Target, a HAD family phosphatase from Alphaproteobacteria: MSNSGNIMDLVQSKNFSALIFDCDGTLVDTKFFHFFTLRGALHEVGITLRQDWYFSRLGLSRDDLFIEIKKEQDAEFDEESVKETISKTYKQNIHHVKEIELVSSIARKLSGKLPLSVASGGQREIVLRTLAAVGLDSIFDFVVTVEDVTRGKPSPELFLLAASKMGVAPSQCLVLEDSNEGIEAAHRASALSIDIREFV

Starting nanobody, numbered sequentially along the chain: EVQLVESGGGVVQPGRSLRLSCAASGFDVRWALMSWVRQAPGKGLEWIGDIEVLDKTKYNPSLKSLVTISRDDSTNTLYLQMNSLRAEDTAIYYCAKRRWQRGKFRYLWGKGTLVTVSS

Predicted structure:
């Protein structure tokens, strides 16, 4: 009975020939890493970023977030300096991130048994560094990123391209995802999906 | 059953153009990675190029200016357009579909179609 709610049992209950994984929030826990990186960079220019304030605005782009910060704190700061610090901090500190073992154990167990790909809206360099930081860099057959497509999630393009590279029809792919946009993208690709948020 | 049937080969004069067809059945070419490969008499296999979803193509650099790969989703057919043909382009031309088998990526091949470039 308890095993029927296990994510691996659910995966095994579905009929598919390949797996496609999102990276951020699915394979690797990067939620607070993004917050701490931004907070540190803003601190260097004299801006305090509160945790609750940030997480209530996760839907905003970074540029829109900067606009709201300047308005609410009646402040000015050098946005390009902040962006440069963010990039540097990512490179220096990516080794602190942790895999989401619930999901990564699936990838490790099925590696070599069927095709596995990563499909991420992130930039290739960052995605590859993130995977390497948690020891997942050698188990995926393909990594598809925003540079490979015209439109990101919820467009199905990332998942369609991953399926094509694996030589498997999209309808025979199972997508593991942690976002509404990613689940919608899987639906538009006619792929199977599991929302891993239901298990964490 | 997955099948690939090439056609359009024959004897052609140097400098002319030729379009080869690959009729596919048992799968949808729209979603597949498809390839063209050729084998000249007494030689090994030579990769010509690939086409995958979103019409992304990749070609052998030595042939890039001479060939174009396309497909027609409505007829489930892959094409190879060849221009400025030369005697060295004489070969059996195959289309191929990528597939996963026993832990690695492999290809399913058609029977091929012979192109002879001769004056």
């Amino acid at each position: 009975m308890s095993n029927s709610g296990n994510i691996m049992d659910l995966v095994q209950s579905k009929n598919f020939s390949a797996l496609i994984f999102d990276c951020d929030g699915t394979l690797v826990d990067t939620k607070f890493f993004h917050f701490f990186t931004l907070r540190g960079a803003l601190h260097e220019v004299g801006i305090t970023l509160r945790q609750d304030w940030y997480f209530s605005r996760l839907g905003l782009s970074r540029d829109d977030l900067f606009i709201e910060i300047k308005k609410e704190q009646d402040a000015e700061f050098d946005e390009e300096s902040v962006k440069e610090t963010i990039s540097k901090t990512y490179k220096q500190n990516i080794h602190h991130v942790k895999e989401i073992e619930l999901v990564s154990s699936i990838a490790r167990k099925l590696s070599g048994k069927l095709p596995l790909s990563v499909a991420s809206g992130g930039q290739r360099e960052i995605v590859l560094r993130t995977l390497a930081a948690v020891g997942l860099d050698s188990i995926f057959d393909f990594v598809v990123t925003v540079e490979d497509v015209t439109r990101g999630k919820p467009s199905p393009e990332l998942f369609l391209l991953a399926a094509s590279k694996m030589g498997v029809a999209p309808s025979q792919c199972l997508v593991l995802e942690d976002s509404n946009e990613g689940i919608e993208a899987a639906h538009r690709a006619s792929a199977l999906s599991i929302d891993i948020r239901e298990f964490v | 059953e997955v099948q690939l049937v090439e056609s359009g080969g024959g004897v052609v004069q140097p400098g002319r153009s030729l379009r080869l067809s690959c009729a596919a059945s048992g799968f949808d070419v729209r979603w597949a990675l498809m390839s063209w490969v050729r084998q000249a008499p007494g030689k090994g296999l030579e990769w010509i190029g690939d086409i995958e979803v979103l019409d992304k193509t990749k070609y052998n650099p030595s042939l890039k200016s001479l060939v174009t790969i396309s497909r027609d989703d409505s007829t489930n057919t892959l094409y190879l357009q060849m221009n400025s043909l030369r005697a060295e382009d004489t070969a059996i031309y195959y289309c191929a579909k990528r597939r996963w088998q026993r832990g690695k990526f492999r290809y399913l091949w058609g029977k091929g179609t012979l192109v002879t470039v001769s004056s």

All structures were computer models, and the effects on binding were predicted from them rather than measured.

## Mutant 1: K56L

K56L replaced a CDR2 lysine that hydrogen-bonded to the backbone of target Asp148. Computed binding was essentially unaltered, and the starting design remained the reference. Leu56 rested against target Leu161 instead, so a hydrophobic contact may have made up for the lost bond.

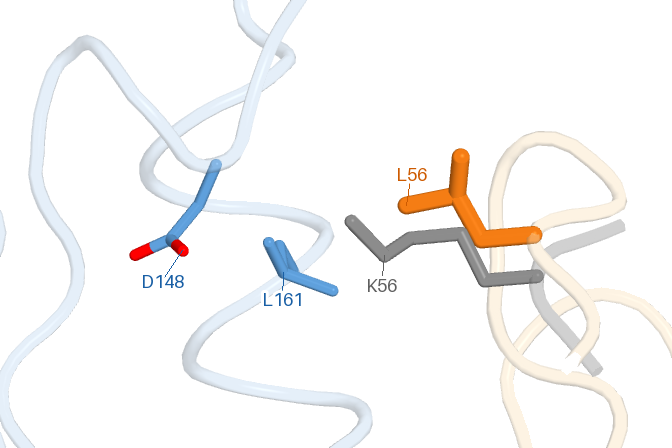
K56L, with the old side chain in gray, the new one in orange, and target Asp148 and Leu161 in blue. Throughout, dashed lines are the polar contacts of just the one model drawn; the discussion ignores those that don't recur across predictions.

## Mutant 2: L33T

L33T changed a CDR1 leucine that only grazed target Ser164. It lowered predicted affinity sharply. The mutant could not be placed reliably on the target, and so slight a contact did not explain the loss. Leu33 may have helped shape the binder's own loops.

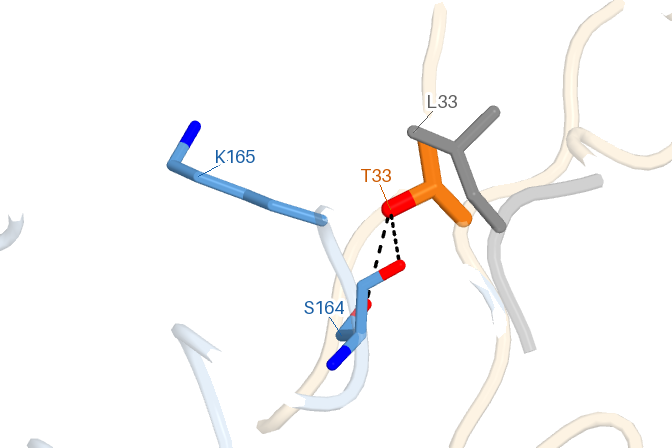
L33T beside target Ser164 and Lys165.

## Mutant 3: L33Q

L33Q put a longer polar side chain in place of the same leucine, at the fringe of target Ser164. The modelled interaction lost much of its strength against the reference. No dependable complex emerged, suggesting that length could not substitute for leucine's hydrophobic character.

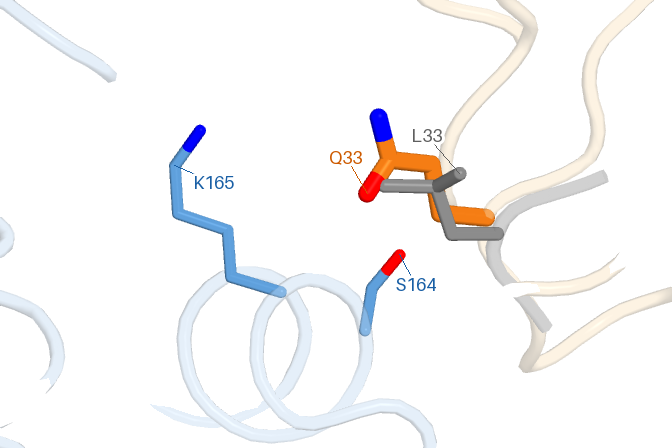
L33Q near target Ser164 and Lys165.

## Mutant 4: E52V and F105W

E52V removed a CDR2 glutamate that touched target Leu161 and formed a salt bridge with Lys165. F105W enlarged a CDR3 ring lying against target Pro115, Asp141, Phe142 and Met166. Together they were predicted to weaken the interaction greatly. The binding geometry was uncertain. Losing the charge pair, crowding the ring's site, or both could have been responsible.

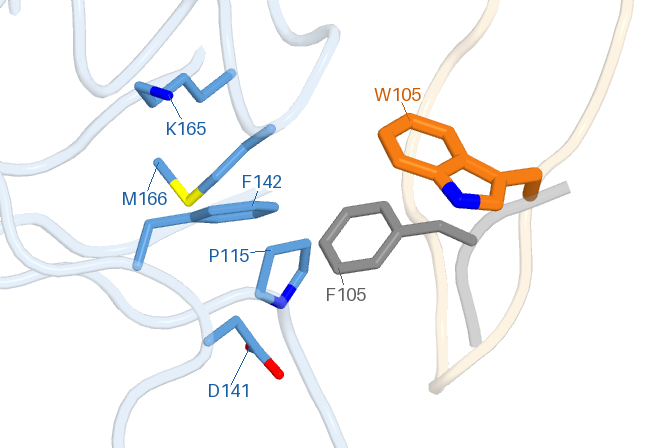
F105W among target Pro115, Asp141, Phe142, Lys165 and Met166.

## Mutant 5: L33V

L33V shortened the leucine that brushed target Ser164 while keeping it hydrophobic. Computed binding was weaker, though the drop was smaller than with threonine or glutamine. There was no trustworthy structure to inspect, but the series suggested that both leucine's nonpolar character and its shape mattered.

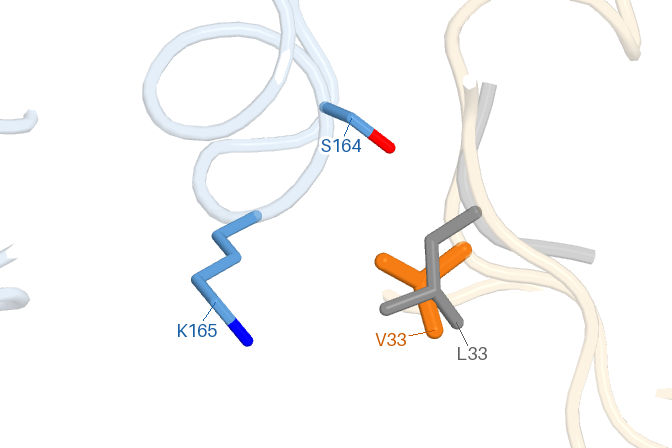
L33V next to target Ser164 and Lys165.

## Mutant 6: W100Y

W100Y replaced the CDR3 tryptophan that lay over target loop residues Leu114 and Pro115. It cut expected affinity steeply. The mutant's position on the target was unresolved. Tyrosine's smaller ring perhaps covered too little of this nonpolar patch.

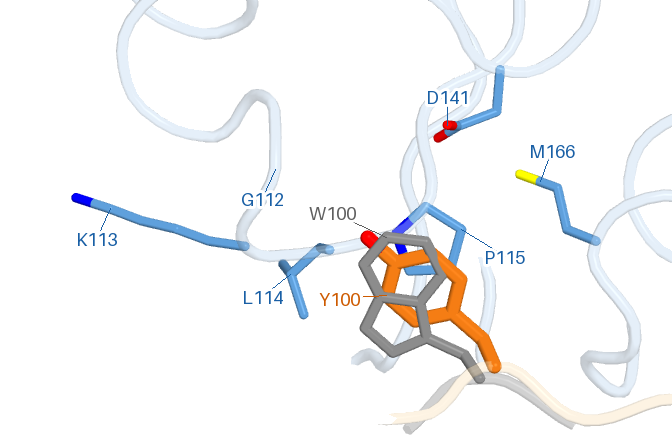
W100Y with target Gly112, Lys113, Leu114, Pro115, Asp141 and Met166.

## Mutant 7: K97L

K97L removed the charge of a CDR3 lysine in marginal contact with target Gly167. The predicted interaction fell far below that of the reference. No reliable arrangement was found, and the original contact offered little explanation. Lys97 may have supported the conformation of CDR3.

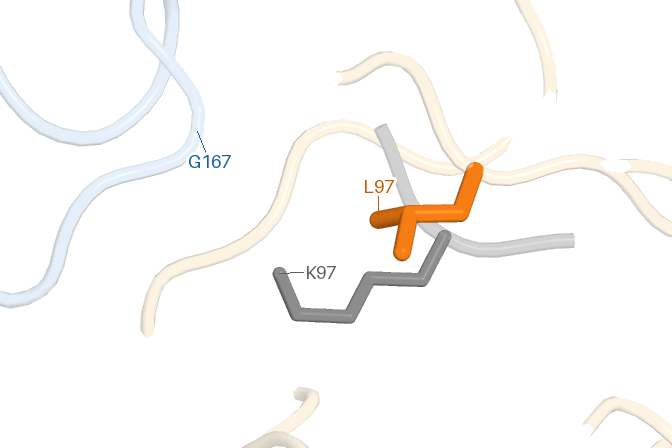
K97L near target Gly167.

## Mutant 8: R98M

R98M replaced a CDR3 arginine that hydrogen-bonded to the backbone of target Lys165. The mutation was predicted to weaken the interaction. New contacts could not be assigned with confidence, but methionine's side chain cannot donate that bond, which was a plausible cause.

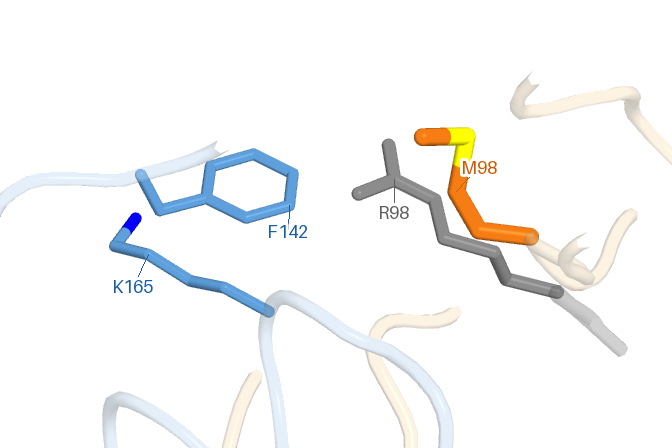
R98M beside target Phe142 and Lys165.

## Mutant 9: F105N

F105N put a small amide in place of the ring that met target Pro115, Asp141, Phe142 and Met166. Computed binding was much weaker. The mutant had no well-defined placement, probably because asparagine could not fill this largely hydrophobic site.

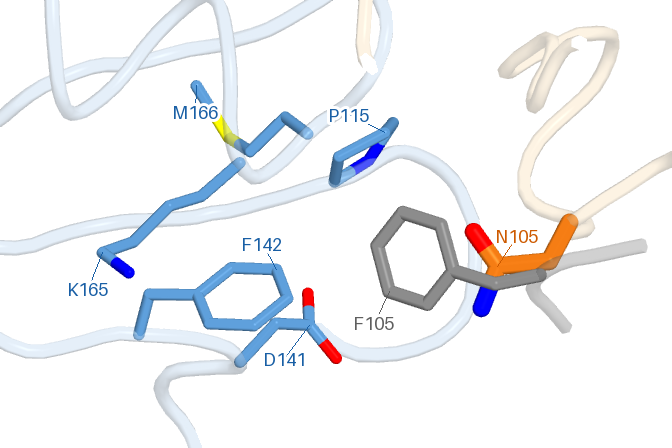
F105N laid onto the earlier design's pose, with target Pro115, Asp141, Phe142, Lys165 and Met166.

## Mutant 10: G103R and F105Y

G103R added a long side chain where a CDR3 glycine skimmed target Gly112. F105Y added a hydroxyl to the ring against target Pro115, Asp141, Phe142 and Met166. The pair raised predicted affinity, and this mutant became the reference.

Arg103 lay against target Lys113, while Tyr105 kept the ring's contacts and hydrogen-bonded to target Asp141. Binder Leu33 also gained a backbone hydrogen bond to target Ser164. The added packing and bonds could all have helped, and neither mutation was tested alone.

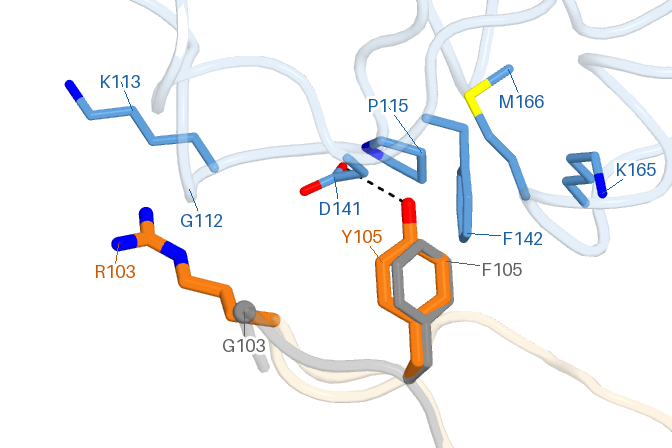
G103R and F105Y with target Gly112, Lys113, Pro115, Asp141, Phe142 and Met166.

## Mutant 11: R98K

R98K kept the positive charge of the arginine bonded to the backbone of target Lys165. The modelled interaction lost a great deal of strength against the new reference. No credible complex resulted. Charge alone appeared insufficient, pointing to arginine's reach or hydrogen-bonding geometry.

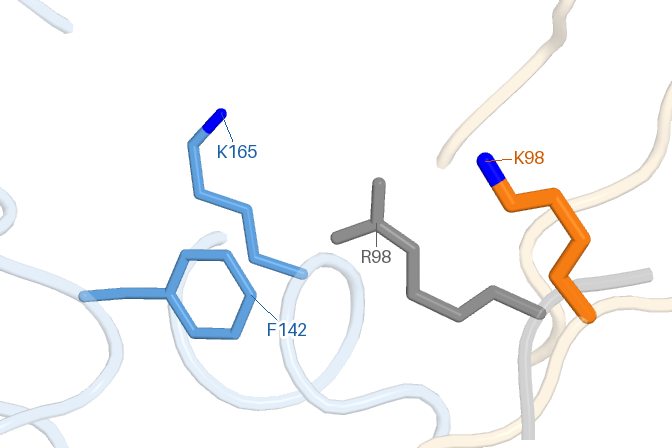
R98K near target Phe142 and Lys165.

## Mutant 12: W31Y

W31Y reduced the CDR1 ring that rested on target Leu160 and Pro170. It was predicted to strengthen the interaction and joined G103R and F105Y in the reference. Tyr31 touched the same residues, so the contacts did not explain the gain. The smaller ring may simply have fitted more easily.

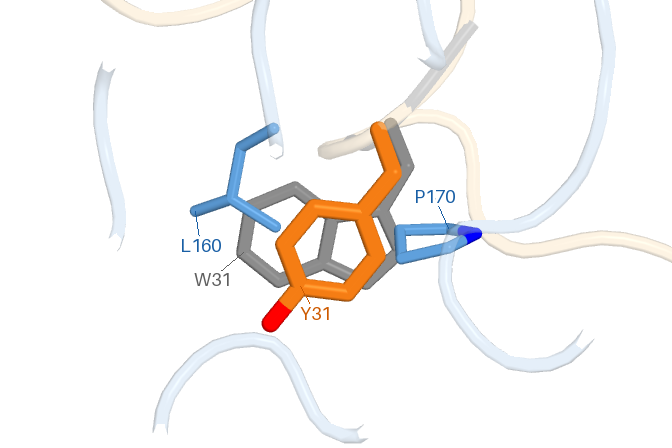
W31Y against target Leu160 and Pro170.

## Mutant 13: R98M

R98M was tried on the updated reference, where Arg98 both bonded to the backbone of target Lys165 and leaned on Gly167. Computed binding was far weaker. Met98 made only glancing contact with those residues, and binder Leu54 lost its contact with target Val149. As with lysine, the likely problem was the missing guanidinium group.

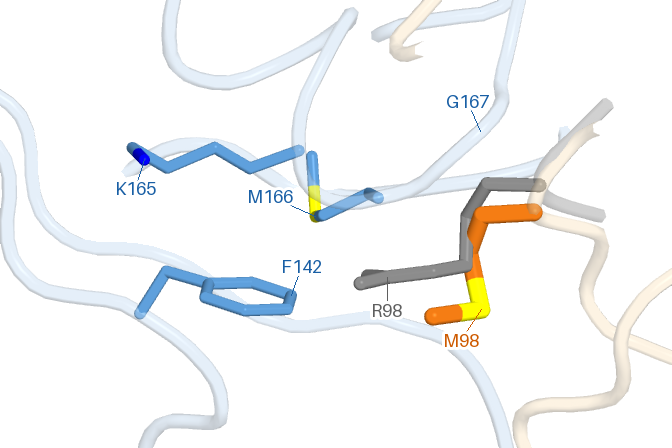
R98M with target Phe142, Lys165, Met166 and Gly167.

## Mutant 14: Y31P and V53Y

Y31P removed the ring over target Leu160 and Pro170, while V53Y enlarged a CDR2 valine against target helix residues Leu160, Leu161 and Ser164. The pair lowered predicted affinity.

Pro31 lost the ring's packing, Tyr53 touched target Glu157, Leu160 and Leu161, and both made backbone hydrogen bonds to target Ser164. Binder Leu33 lost its bond to that serine, and binder Trp100 gained contact with target Lys113. The missing ring or the extra bulk may have outweighed the new contacts, but their effects could not be separated.

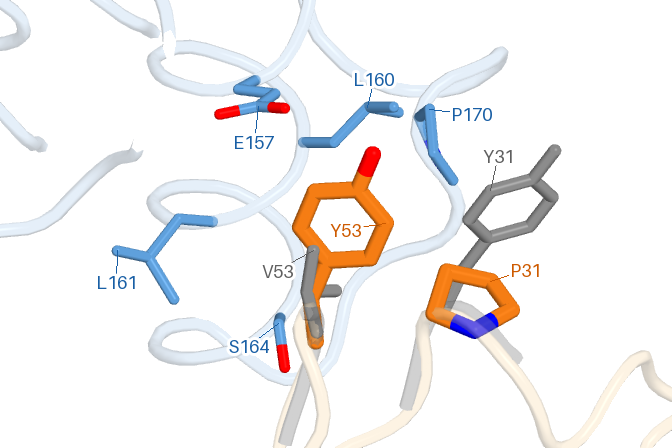
Y31P and V53Y with target Glu157, Leu160, Leu161, Ser164 and Pro170.

## Mutant 15: V53P and K97N

V53P changed the valine against target Leu160, Leu161 and Ser164, and K97N changed the lysine just within reach of target Gly167. The predicted interaction was much weaker than that of the reference. The complex could not be modelled with confidence. Proline may have distorted CDR2, or losing Lys97 may have unsettled CDR3, as suspected for K97L.

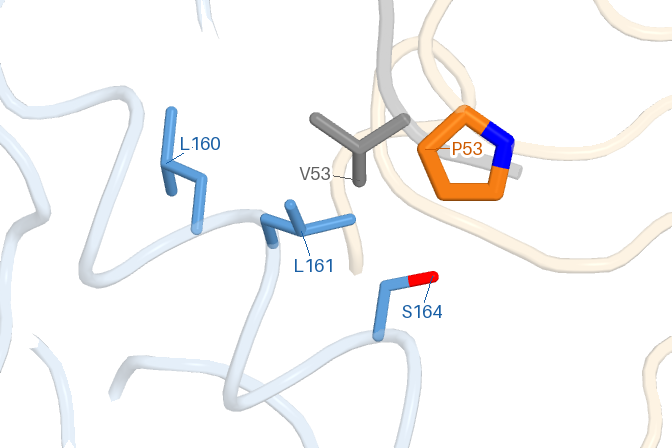
V53P beside target Leu160, Leu161 and Ser164.

## Mutant 16: L54D

L54D put an acid in place of the CDR2 leucine touching target Val149 and Glu157. It was predicted to weaken the interaction. Asp54 sat close to the negative charge of target Glu157, so repulsion probably compounded the lost packing. Elsewhere, binder Trp100 gained contact with target Lys113, and binder Arg98 lost its packing against target Gly167.

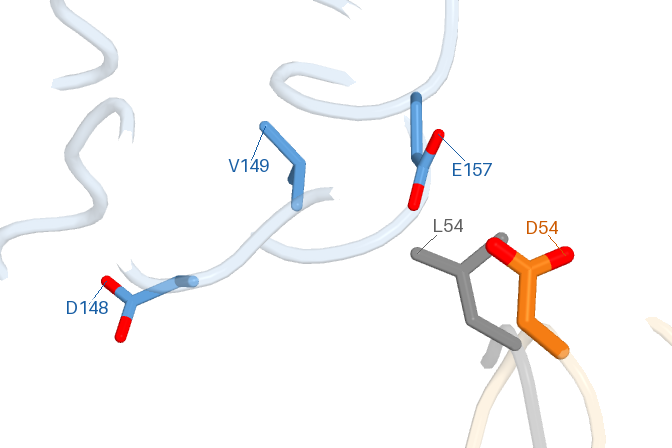
L54D near target Asp148, Val149 and Glu157.

## Mutant 17: V53A

V53A trimmed the valine against target Leu160, Leu161 and Ser164 to a methyl side chain. Computed binding was tighter, and the mutation was kept.

Ala53 still touched target Leu160, and both it and binder Ala32 gained backbone hydrogen bonds to target Ser164, although binder Leu54 lost contact with target Val149. A smaller side chain may have let the loops settle closer to the helix.

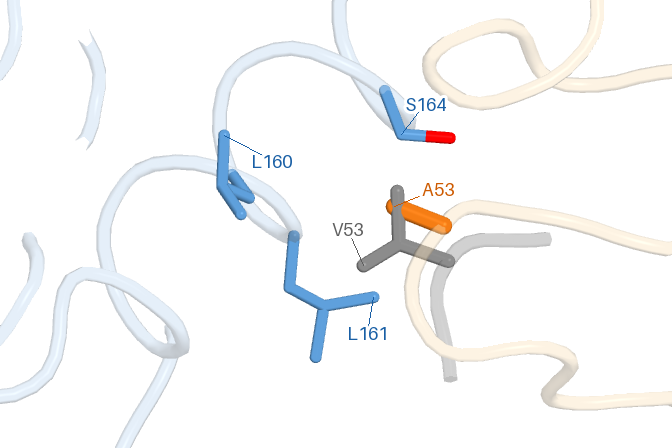
V53A beside target Leu160, Leu161 and Ser164.

## Final design

The best design was mutant 17, carrying W31Y, V53A, G103R and F105Y. Its predicted binding was far stronger than that of the starting nanobody.

Final sequence: EVQLVESGGGVVQPGRSLRLSCAASGFDVRYALMSWVRQAPGKGLEWIGDIEALDKTKYNPSLKSLVTISRDDSTNTLYLQMNSLRAEDTAIYYCAKRRWQRRKYRYLWGKGTLVTVSS

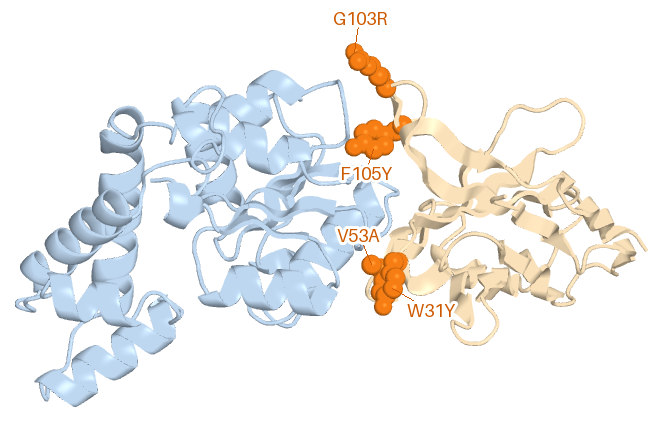
The final complex, with the target in pale blue, the binder in pale orange and the side chains that differ from the start as orange spheres.

## What the predictions favored

Along the target helix bearing Leu160, Leu161 and Ser164, the predictions favored tyrosine at binder position 31 and a small alanine at 53, with backbone hydrogen bonds linking binder residues 32, 33 and 53 to target Ser164. Leucine suited position 54, and 56 accepted lysine or leucine. Binder Glu52 kept its salt bridge to target Lys165, though it was never changed alone.

In CDR3, they favored arginine at 98 to reach the target backbone, tryptophan at 100 to cover the target loop from Gly112 to Pro115, and a phenylalanine-sized ring at 105. Tyrosine there, bonded to target Asp141, did best in combination with binder Arg103.

The predictions argued against an acid at binder position 54, a small polar residue at 105, a smaller ring at 100, and lysine or methionine at 98. They also favored leaving binder Leu33 and Lys97 alone, even though those side chains made little contact with the target.